Biochemist: The target is the CheA signal transduction histidine kinase from Pseudomonas.

Target sequence: MFNGKTRPLALADFLIEAQVLLTTAEECLSHLKLIHDDEDAINCMLGTLSKLERRAKALAITPVAGFCRALRALLKQANSLGTLRDKTVATLRDCFSLLAWQVELIDLKTGQLVLDDTEQVMLIATFAAQIGAPSGPPMANE

Starting minibinder: PPRELLSPEEREELEREERFDRTLEELERARREFIRIYELYRGTRSRREKERYIREMDEVKKEKWRVQMAYPRAN

Modelled complex:
């Protein structure tokens, strides 16, 4: 169990781990630029997003956890549909750039990210449209 | 609290806490500098200026990483 100094320590550890994970993701993105259906690169990126989502959720860094979850879901869908192309990889790169900047903006004492989610919402919607996925759920009935 | 009265274990723990607190302040200063540059990046439509701000943010990130790695947390 954590004691009186554990939250700043945990946030500092998260920042280090997130930077390592995002570096790994950048390497995977360079492979996807060359080979859009590189399954190993896609699985590596999915694993990276899953780990980052889990760590952010554990620290209640909700904007980062939510972004990772949404991006992971869309990347899975794009992989299943075979719809990754130059434009979709470029949007994916922009998503990871914003995520990296969000991580740098986290307050190490509070875990708060004061940046609004406007850019995040726009990038997710753009990616969803590009891969042929709906940005929101359809009506439950027809 | 006088350091001379601490056991070796207590002194070592105090010194670790003091180093961590200084590291947190350095990281917070770097974070505020990153925020300042990020706001300039968002506020310009100039492609050349955006590229400059990205490089400046990268330099702050490298300095911040150096500070983080200079304070290993037992792993």
């Amino acid at each position: 169990m954590f004691n009186g100094k554990t939250r700043p320590l945990a946030l500092a550890d998260f920042l280090i781990e997130a930077q390592v994970l995002l570096t790994t993701a950048e390497e995977c993105l360079s492979h996807l630029k060359l080979i859009h259906d590189d399954e190993d690169a896609i699985n590596c990126m999915l694993g990276t997003l899953s780990k980052l989502e889990r760590r952010a959720k554990a620290l209640a860094i909700t904007p980062v956890a939510g972004f990772c979850r949404a991006l992971r879901a869309l990347l899975k869908q794009a992989n299943s549909l075979g719809t990754l192309r130059d434009k979709t990889v470029a949007t994916l790169r922009d998503c990871f750039s914003l995520l990296a900047w969000q991580v740098e903006l986290i307050d190490l004492k509070t875990g708060q990210l004061v940046l609004d989610d406007t850019e995040q919402v726009m990038l997710i919607a753009t990616f969803a449209a590009q891969i042929g996925a709906p940005s929101g759920p359809p009506m439950a009935n027809e | 609290p006088p350091r001379e009265l601490l056991s070796p274990e207590e002194r070592e723990e105090l010194e670790r806490e003091e180093r961590f607190d200084r590291t947190l302040e350095e990281l917070e200063r770097a974070r505020r500098e990153f925020i300042r540059i990020y706001e300039l990046y968002r506020g310009t439509r100039s492609r050349r200026e955006k590229e400059r701000y990205i490089r400046e943010m990268d330099e702050v990130k490298k300095e911040k990483w150096r500070v983080q790695m200079a304070y290993p947390r037992a792993n």

Structural biologist: All the structures and shifts in binding here come from computation, not measurement.

Biochemist: How does the first candidate, F20M+K64E, fare?

Structural biologist: It is predicted to be deleterious, leaving the starting design as the current lead. The binder's F20, in helix 1, rests on target P8 and L9. Its K64, in helix 2, forms a salt bridge with target E104 and a hydrogen bond to that residue's backbone. The candidate has no reliable pose. Glutamate could repel E104, but the two swaps' effects cannot be separated.

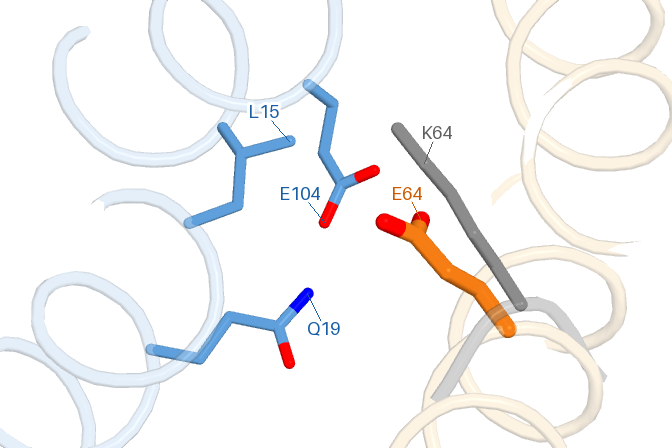
K64E near target L15, Q19 and E104, with the old side chain gray, the new one orange and target residues blue. In every panel, a dashed line is a polar contact in that particular model; a bond that most other predictions lack is treated as absent in the text.

Biochemist: What about Q68E?

Structural biologist: That swap is also predicted to be deleterious. Q68, in helix 2, lies against target I16. Where the glutamate would sit is uncertain, but it is similar in shape to glutamine, so the likely cost is placing a charge beside a hydrophobic side chain.

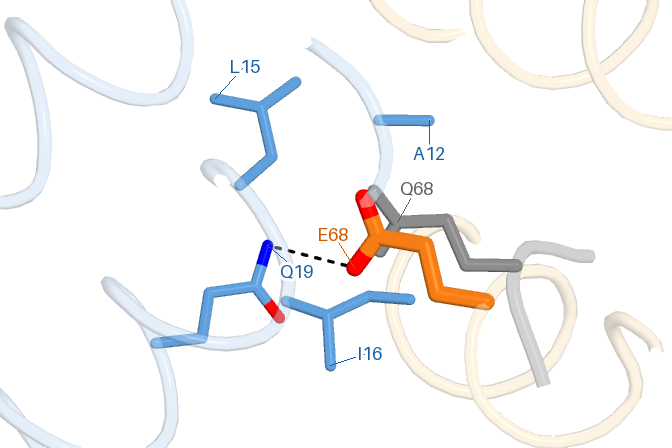
Q68E with target A12, L15, I16 and Q19.

Biochemist: And R73H?

Structural biologist: The prediction is neutral, and the swap is not kept. R73, at the end of helix 2, only grazes target L9 and D13. Histidine brushes those and I16, so neither side chain seems to contribute much.

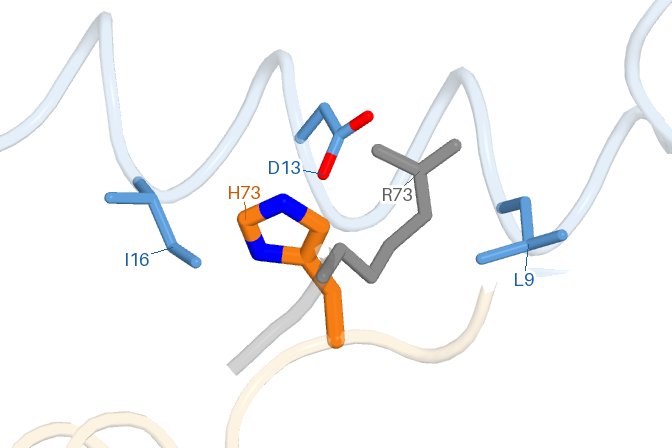
R73H with target L9, D13 and I16.

Biochemist: What does R31A do?

Structural biologist: It comes out as deleterious in the prediction. From helix 1, R31 hydrogen-bonds to the backbone of target L105 and lies along L105, I106 and D107. The candidate cannot be placed with confidence, but alanine offers neither the reach nor the side-chain donor for those interactions.

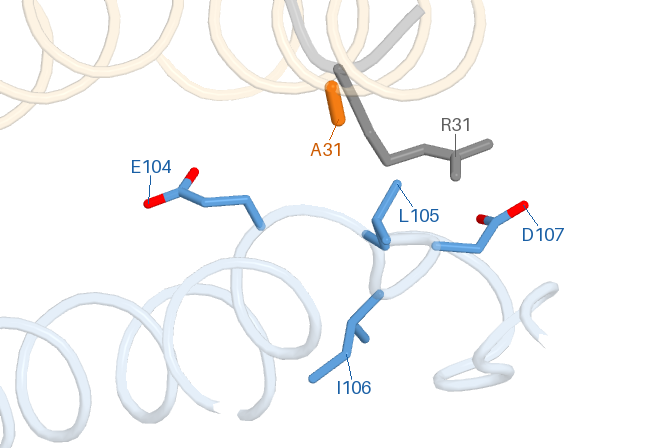
R31A with target E104, L105, I106 and D107.

Biochemist: How about Y41G?

Structural biologist: Glycine there is predicted to be deleterious. Y41, in helix 1, leans on target W101. No dependable pose emerges for the candidate. Losing the ring probably uncovers part of the tryptophan, and glycine may also loosen the helix.

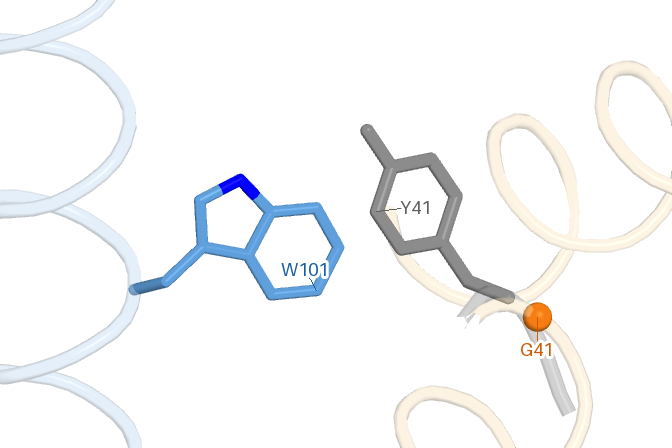
Y41G with target W101.

Biochemist: What happens with Y38L?

Structural biologist: It is predicted to be strongly deleterious. Y38, in helix 1, nestles against target W101, L105 and L115 and hydrogen-bonds to E119. The new contacts are uncertain. Leucine is hydrophobic but lacks the flat ring and hydroxyl, which suggests that greasiness alone is not enough here.

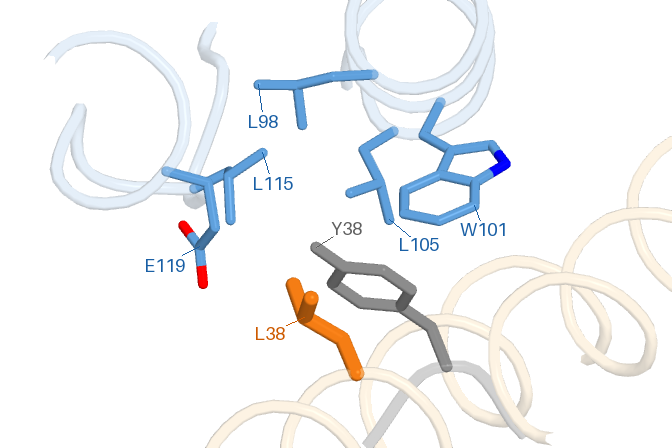
Y38L with target L98, W101, L105, L115 and E119.

Biochemist: And Y38A, at the same position?

Structural biologist: Again the predicted effect is strongly deleterious, with no trustworthy pose. A methyl group can hardly cover the target's hydrophobic patch and cannot hydrogen-bond to E119. Both replacements point to a need for tyrosine, though neither separates the ring's role from the hydroxyl's.

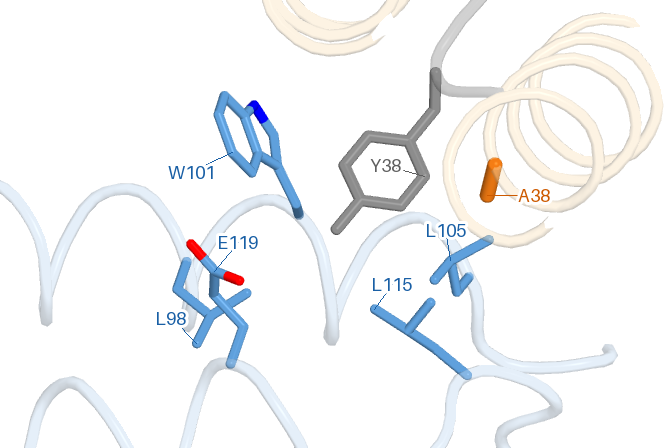
Y38A with target L98, W101, L105, L115 and E119.

Biochemist: What comes of R73A?

Structural biologist: It is predicted to be neutral, so the current lead stands. Alanine keeps a faint touch on target D13 but none on L9, and the binder's F20 loses contact with target P8. As with histidine, the arginine looks dispensable.

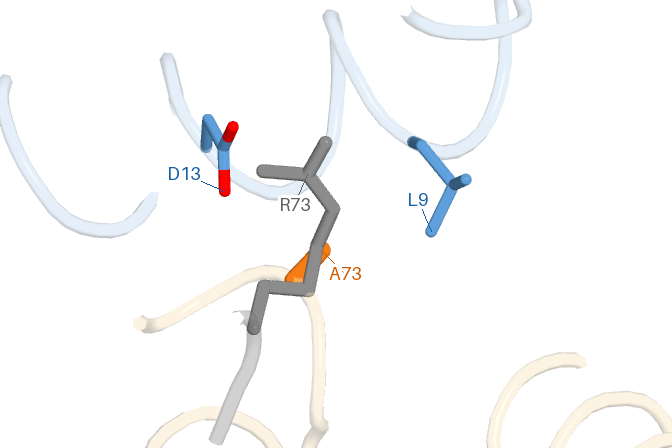
R73A with target L9 and D13.

Biochemist: How does L27F+F34H compare?

Structural biologist: The pair is predicted to be strongly deleterious. Both are in helix 1, where L27 meets target L108 and F34 sits on target W101, E104 and L105. The candidate's placement is unresolved. Phenylalanine might crowd position 27, and the smaller, more polar histidine might suit the patch poorly, but neither swap can be singled out.

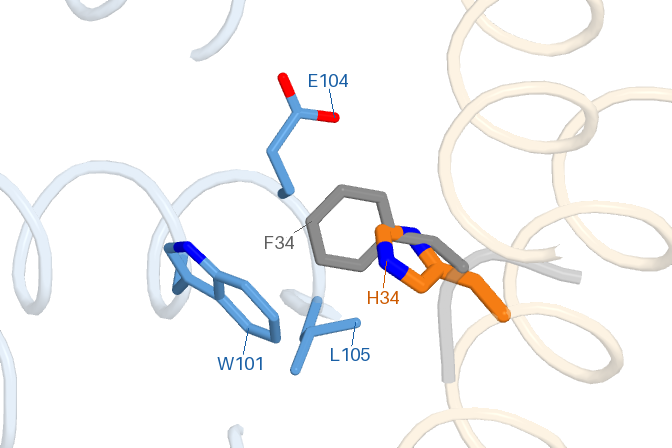
F34H with target W101, E104 and L105.

Biochemist: What about I35M?

Structural biologist: It is predicted to be strongly beneficial, and this candidate becomes the current lead. I35, in helix 1, touches target L105, while methionine keeps that contact and also reaches L115. Its longer, flexible, unbranched chain plausibly fills out the hydrophobic patch that the binder's Y38 also occupies.

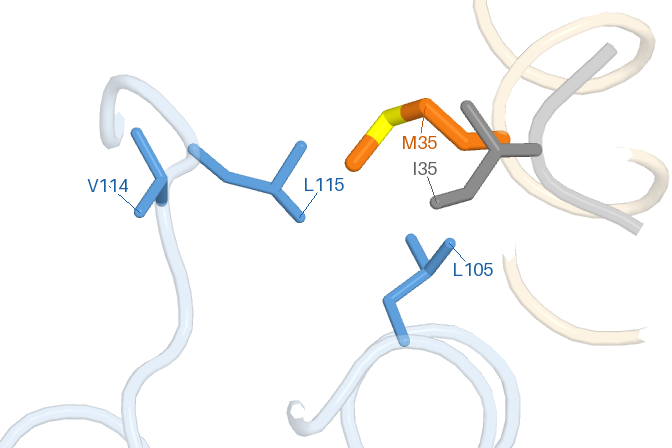
I35M with target L105, V114 and L115.

Biochemist: With M35 carried forward, what does L24D+R73S do?

Structural biologist: The combination is predicted to be deleterious. L24, in helix 1, packs against target P8 and L108, whereas aspartate forms salt bridges with target R7 and K109. Serine drops the bridge that R73 makes to target D13 in the current lead. The binder's F20 also leaves target P8 and L9, while its E28 no longer sits near the like-charged target D107. Lost hydrophobic packing may outweigh the new charge pairs, though neither swap is isolated.

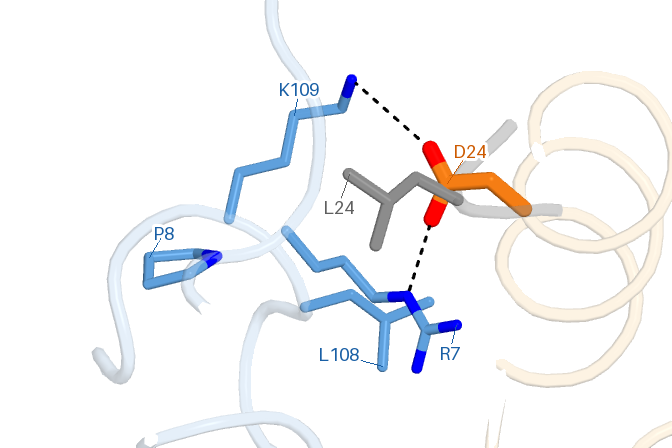
L24D with target R7, P8, L108 and K109.

Biochemist: And F34K?

Structural biologist: A strongly deleterious effect is predicted. Lysine forms a salt bridge with target E104 but gives up the ring's contacts with W101 and L105. Elsewhere, binder L24 and I54 part from target L108 and W101, respectively, and binder K64 loses its hydrogen bond to the E104 backbone. A charge pair apparently cannot replace a nonpolar ring that helps seat both helices.

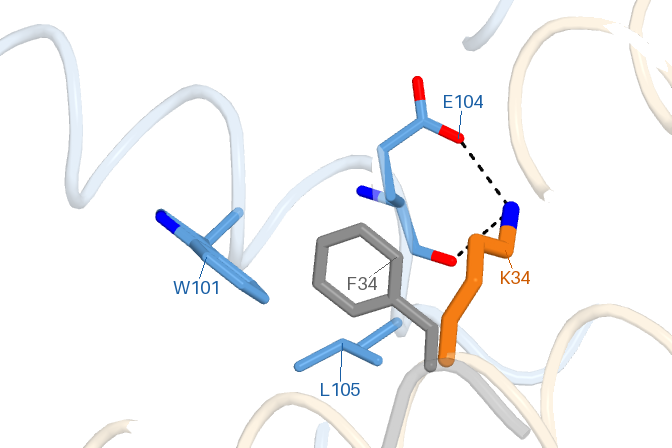
F34K with target W101, E104 and L105.

Biochemist: How does E25K turn out?

Structural biologist: It is predicted to be deleterious. In the current lead, E25 on helix 1 pairs with target K109, but lysine finds no stable partner. Reversing the charge removes that attraction and may add repulsion.

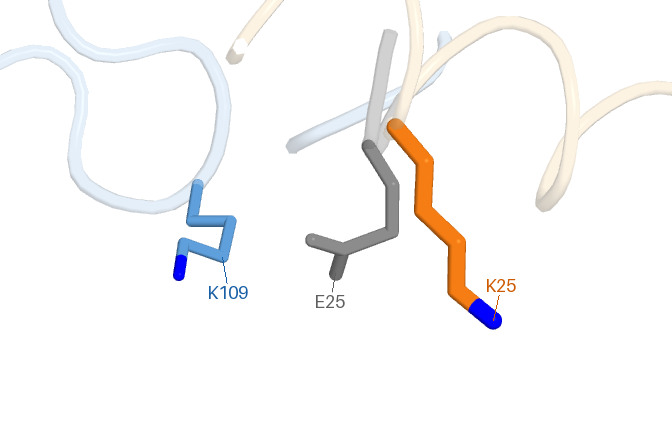
E25K with target K109.

Biochemist: What of L5F+L14E?

Structural biologist: Together they are predicted to be neutral, and neither is retained. Position 5 is in a binder loop and position 14 is in helix 1. Neither engages the target consistently before or after, which fits the lack of effect.

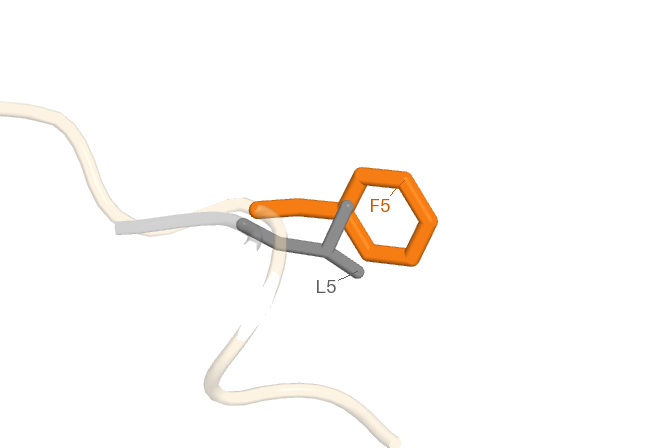
L5F, with no target residue close enough to be drawn.

Biochemist: And R73K?

Structural biologist: This too is predicted to be neutral and is set aside. Lysine keeps the positive charge, yet the salt bridge to target D13 fades to a glancing contact. That bridge seems to add little, as is common for exposed charge pairs.

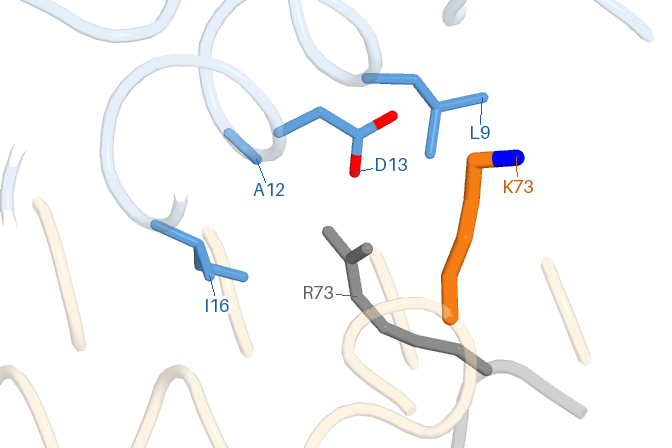
R73K with target L9, A12, D13 and I16.

Biochemist: What happens with L40A+P72V?

Structural biologist: The pair is predicted to be beneficial, and both swaps join I35M in the current lead. Position 40, in helix 1, has no lasting target contact either way. In helix 2, V72 just reaches target I16, where proline had no steady contact. Binder Q68 gains packing against target L15, and binder R73 loses its bridge to target D13. These small shifts do not clearly explain the gain. Removing proline may steady the helix, but neither swap can take the credit alone.

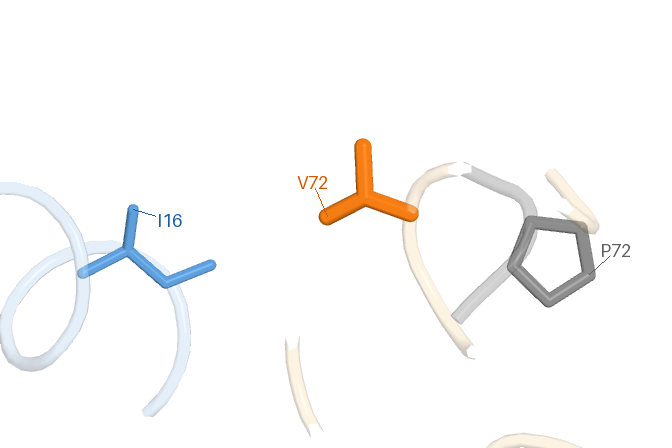
P72V with target I16, the old binder laid onto the new pose.

Biochemist: On that background, how does T44S+W65F do?

Structural biologist: It is predicted to be neutral, so the current lead is unchanged. Binder loop position 44 has no steady target contact with either residue. W65, in helix 2, spans target I16, Q19 and V20, while phenylalanine keeps only Q19. Binder Q68 trades its hydrogen bond with target Q19 for one to the A12 backbone, and binder F20 picks up target K5. Those adjustments may offset the smaller ring.

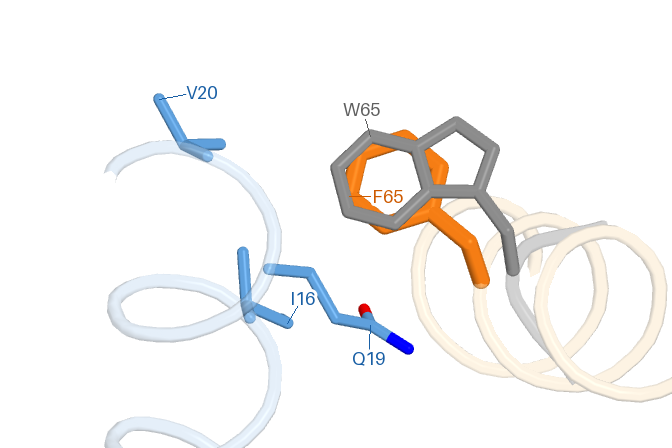
W65F with target I16, Q19 and V20.

Biochemist: What about D21W?

Structural biologist: The predicted effect is neutral, and aspartate stays. In the current lead, D21 on helix 1 has no persistent target partner. Tryptophan lies against target P8 and K109, but the added contact brings no computed advantage, for reasons the contacts leave unclear.

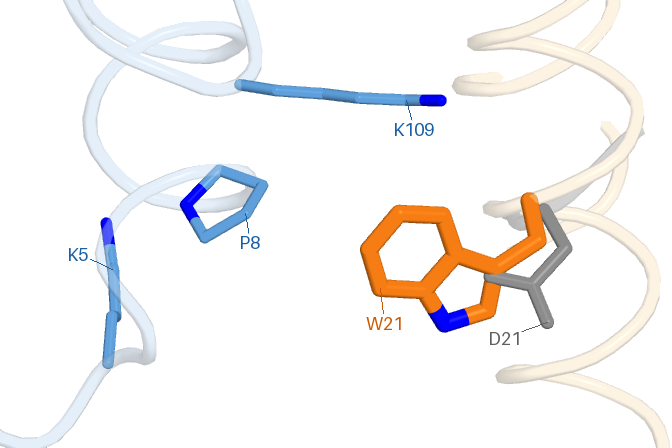
D21W with target K5, P8 and K109.

Biochemist: And R42Y?

Structural biologist: It is predicted to be neutral and is not carried forward. R42, in helix 1, forms salt bridges with target D116 and E119. Tyrosine instead packs against target L98, W101 and E119. The position borders both acidic and hydrophobic surface, so the two kinds of interaction may be a roughly even trade.

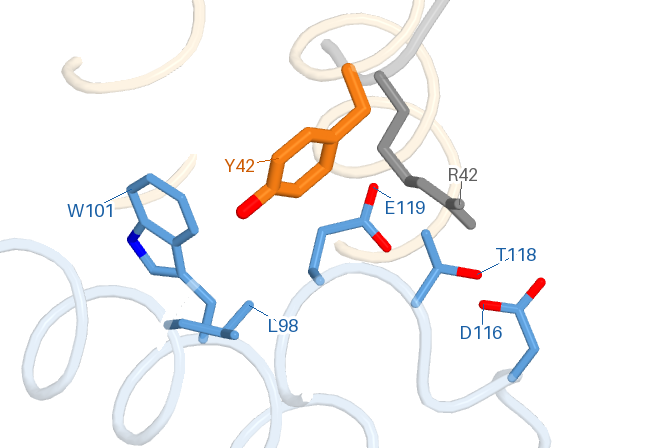
R42Y with target L98, W101, D116, T118 and E119.

Biochemist: Which candidate ranks best overall?

Structural biologist: The one carrying I35M+L40A+P72V. Together these swaps are predicted to be strongly beneficial relative to the start, and the interface is modelled with confidence.

Final sequence: PPRELLSPEEREELEREERFDRTLEELERARREFMRIYEAYRGTRSRREKERYIREMDEVKKEKWRVQMAYVRAN

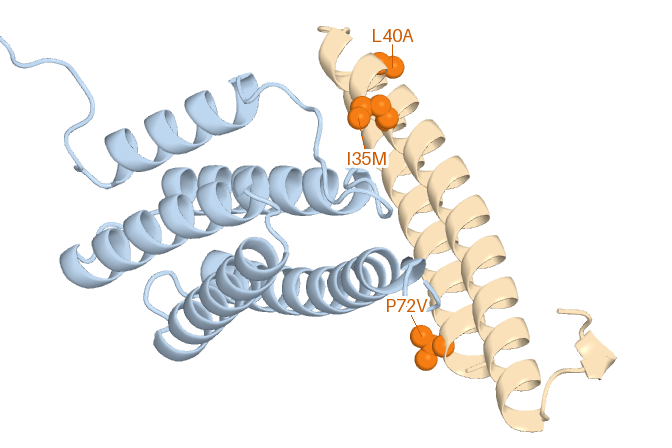
The whole final complex, with the target pale blue, the binder pale orange and side chains that differ from the start as orange spheres.

Biochemist: So what does this target want from a binder?

Structural biologist: Above all, the predictions favor close hydrophobic coverage of target W101, L105 and L115. On binder helix 1, that means phenylalanine at 34, tyrosine at 38, a long, flexible methionine at 35 and a ring at 41. Binder F20, L24 and L27 extend the nonpolar face toward target P8, L9 and L108, although their swaps appear only in pairs.

Around that core, they favor arginine at binder position 31, an acid at 25 facing target K109, and probably lysine at 64 facing target E104. Uncharged glutamine at 68 suits target L15 and I16, and alanine at 40 with valine at 72 is favored as a pair. Binder positions 21, 42, 65 and 73 tolerate the alternatives seen in the neutral candidates.

The predictions argue against shrinking the central aromatics, trimming R31, putting a charge at 34 or 68, or reversing the charge at 25. They also disfavor giving up hydrophobic packing in the core for a new salt bridge.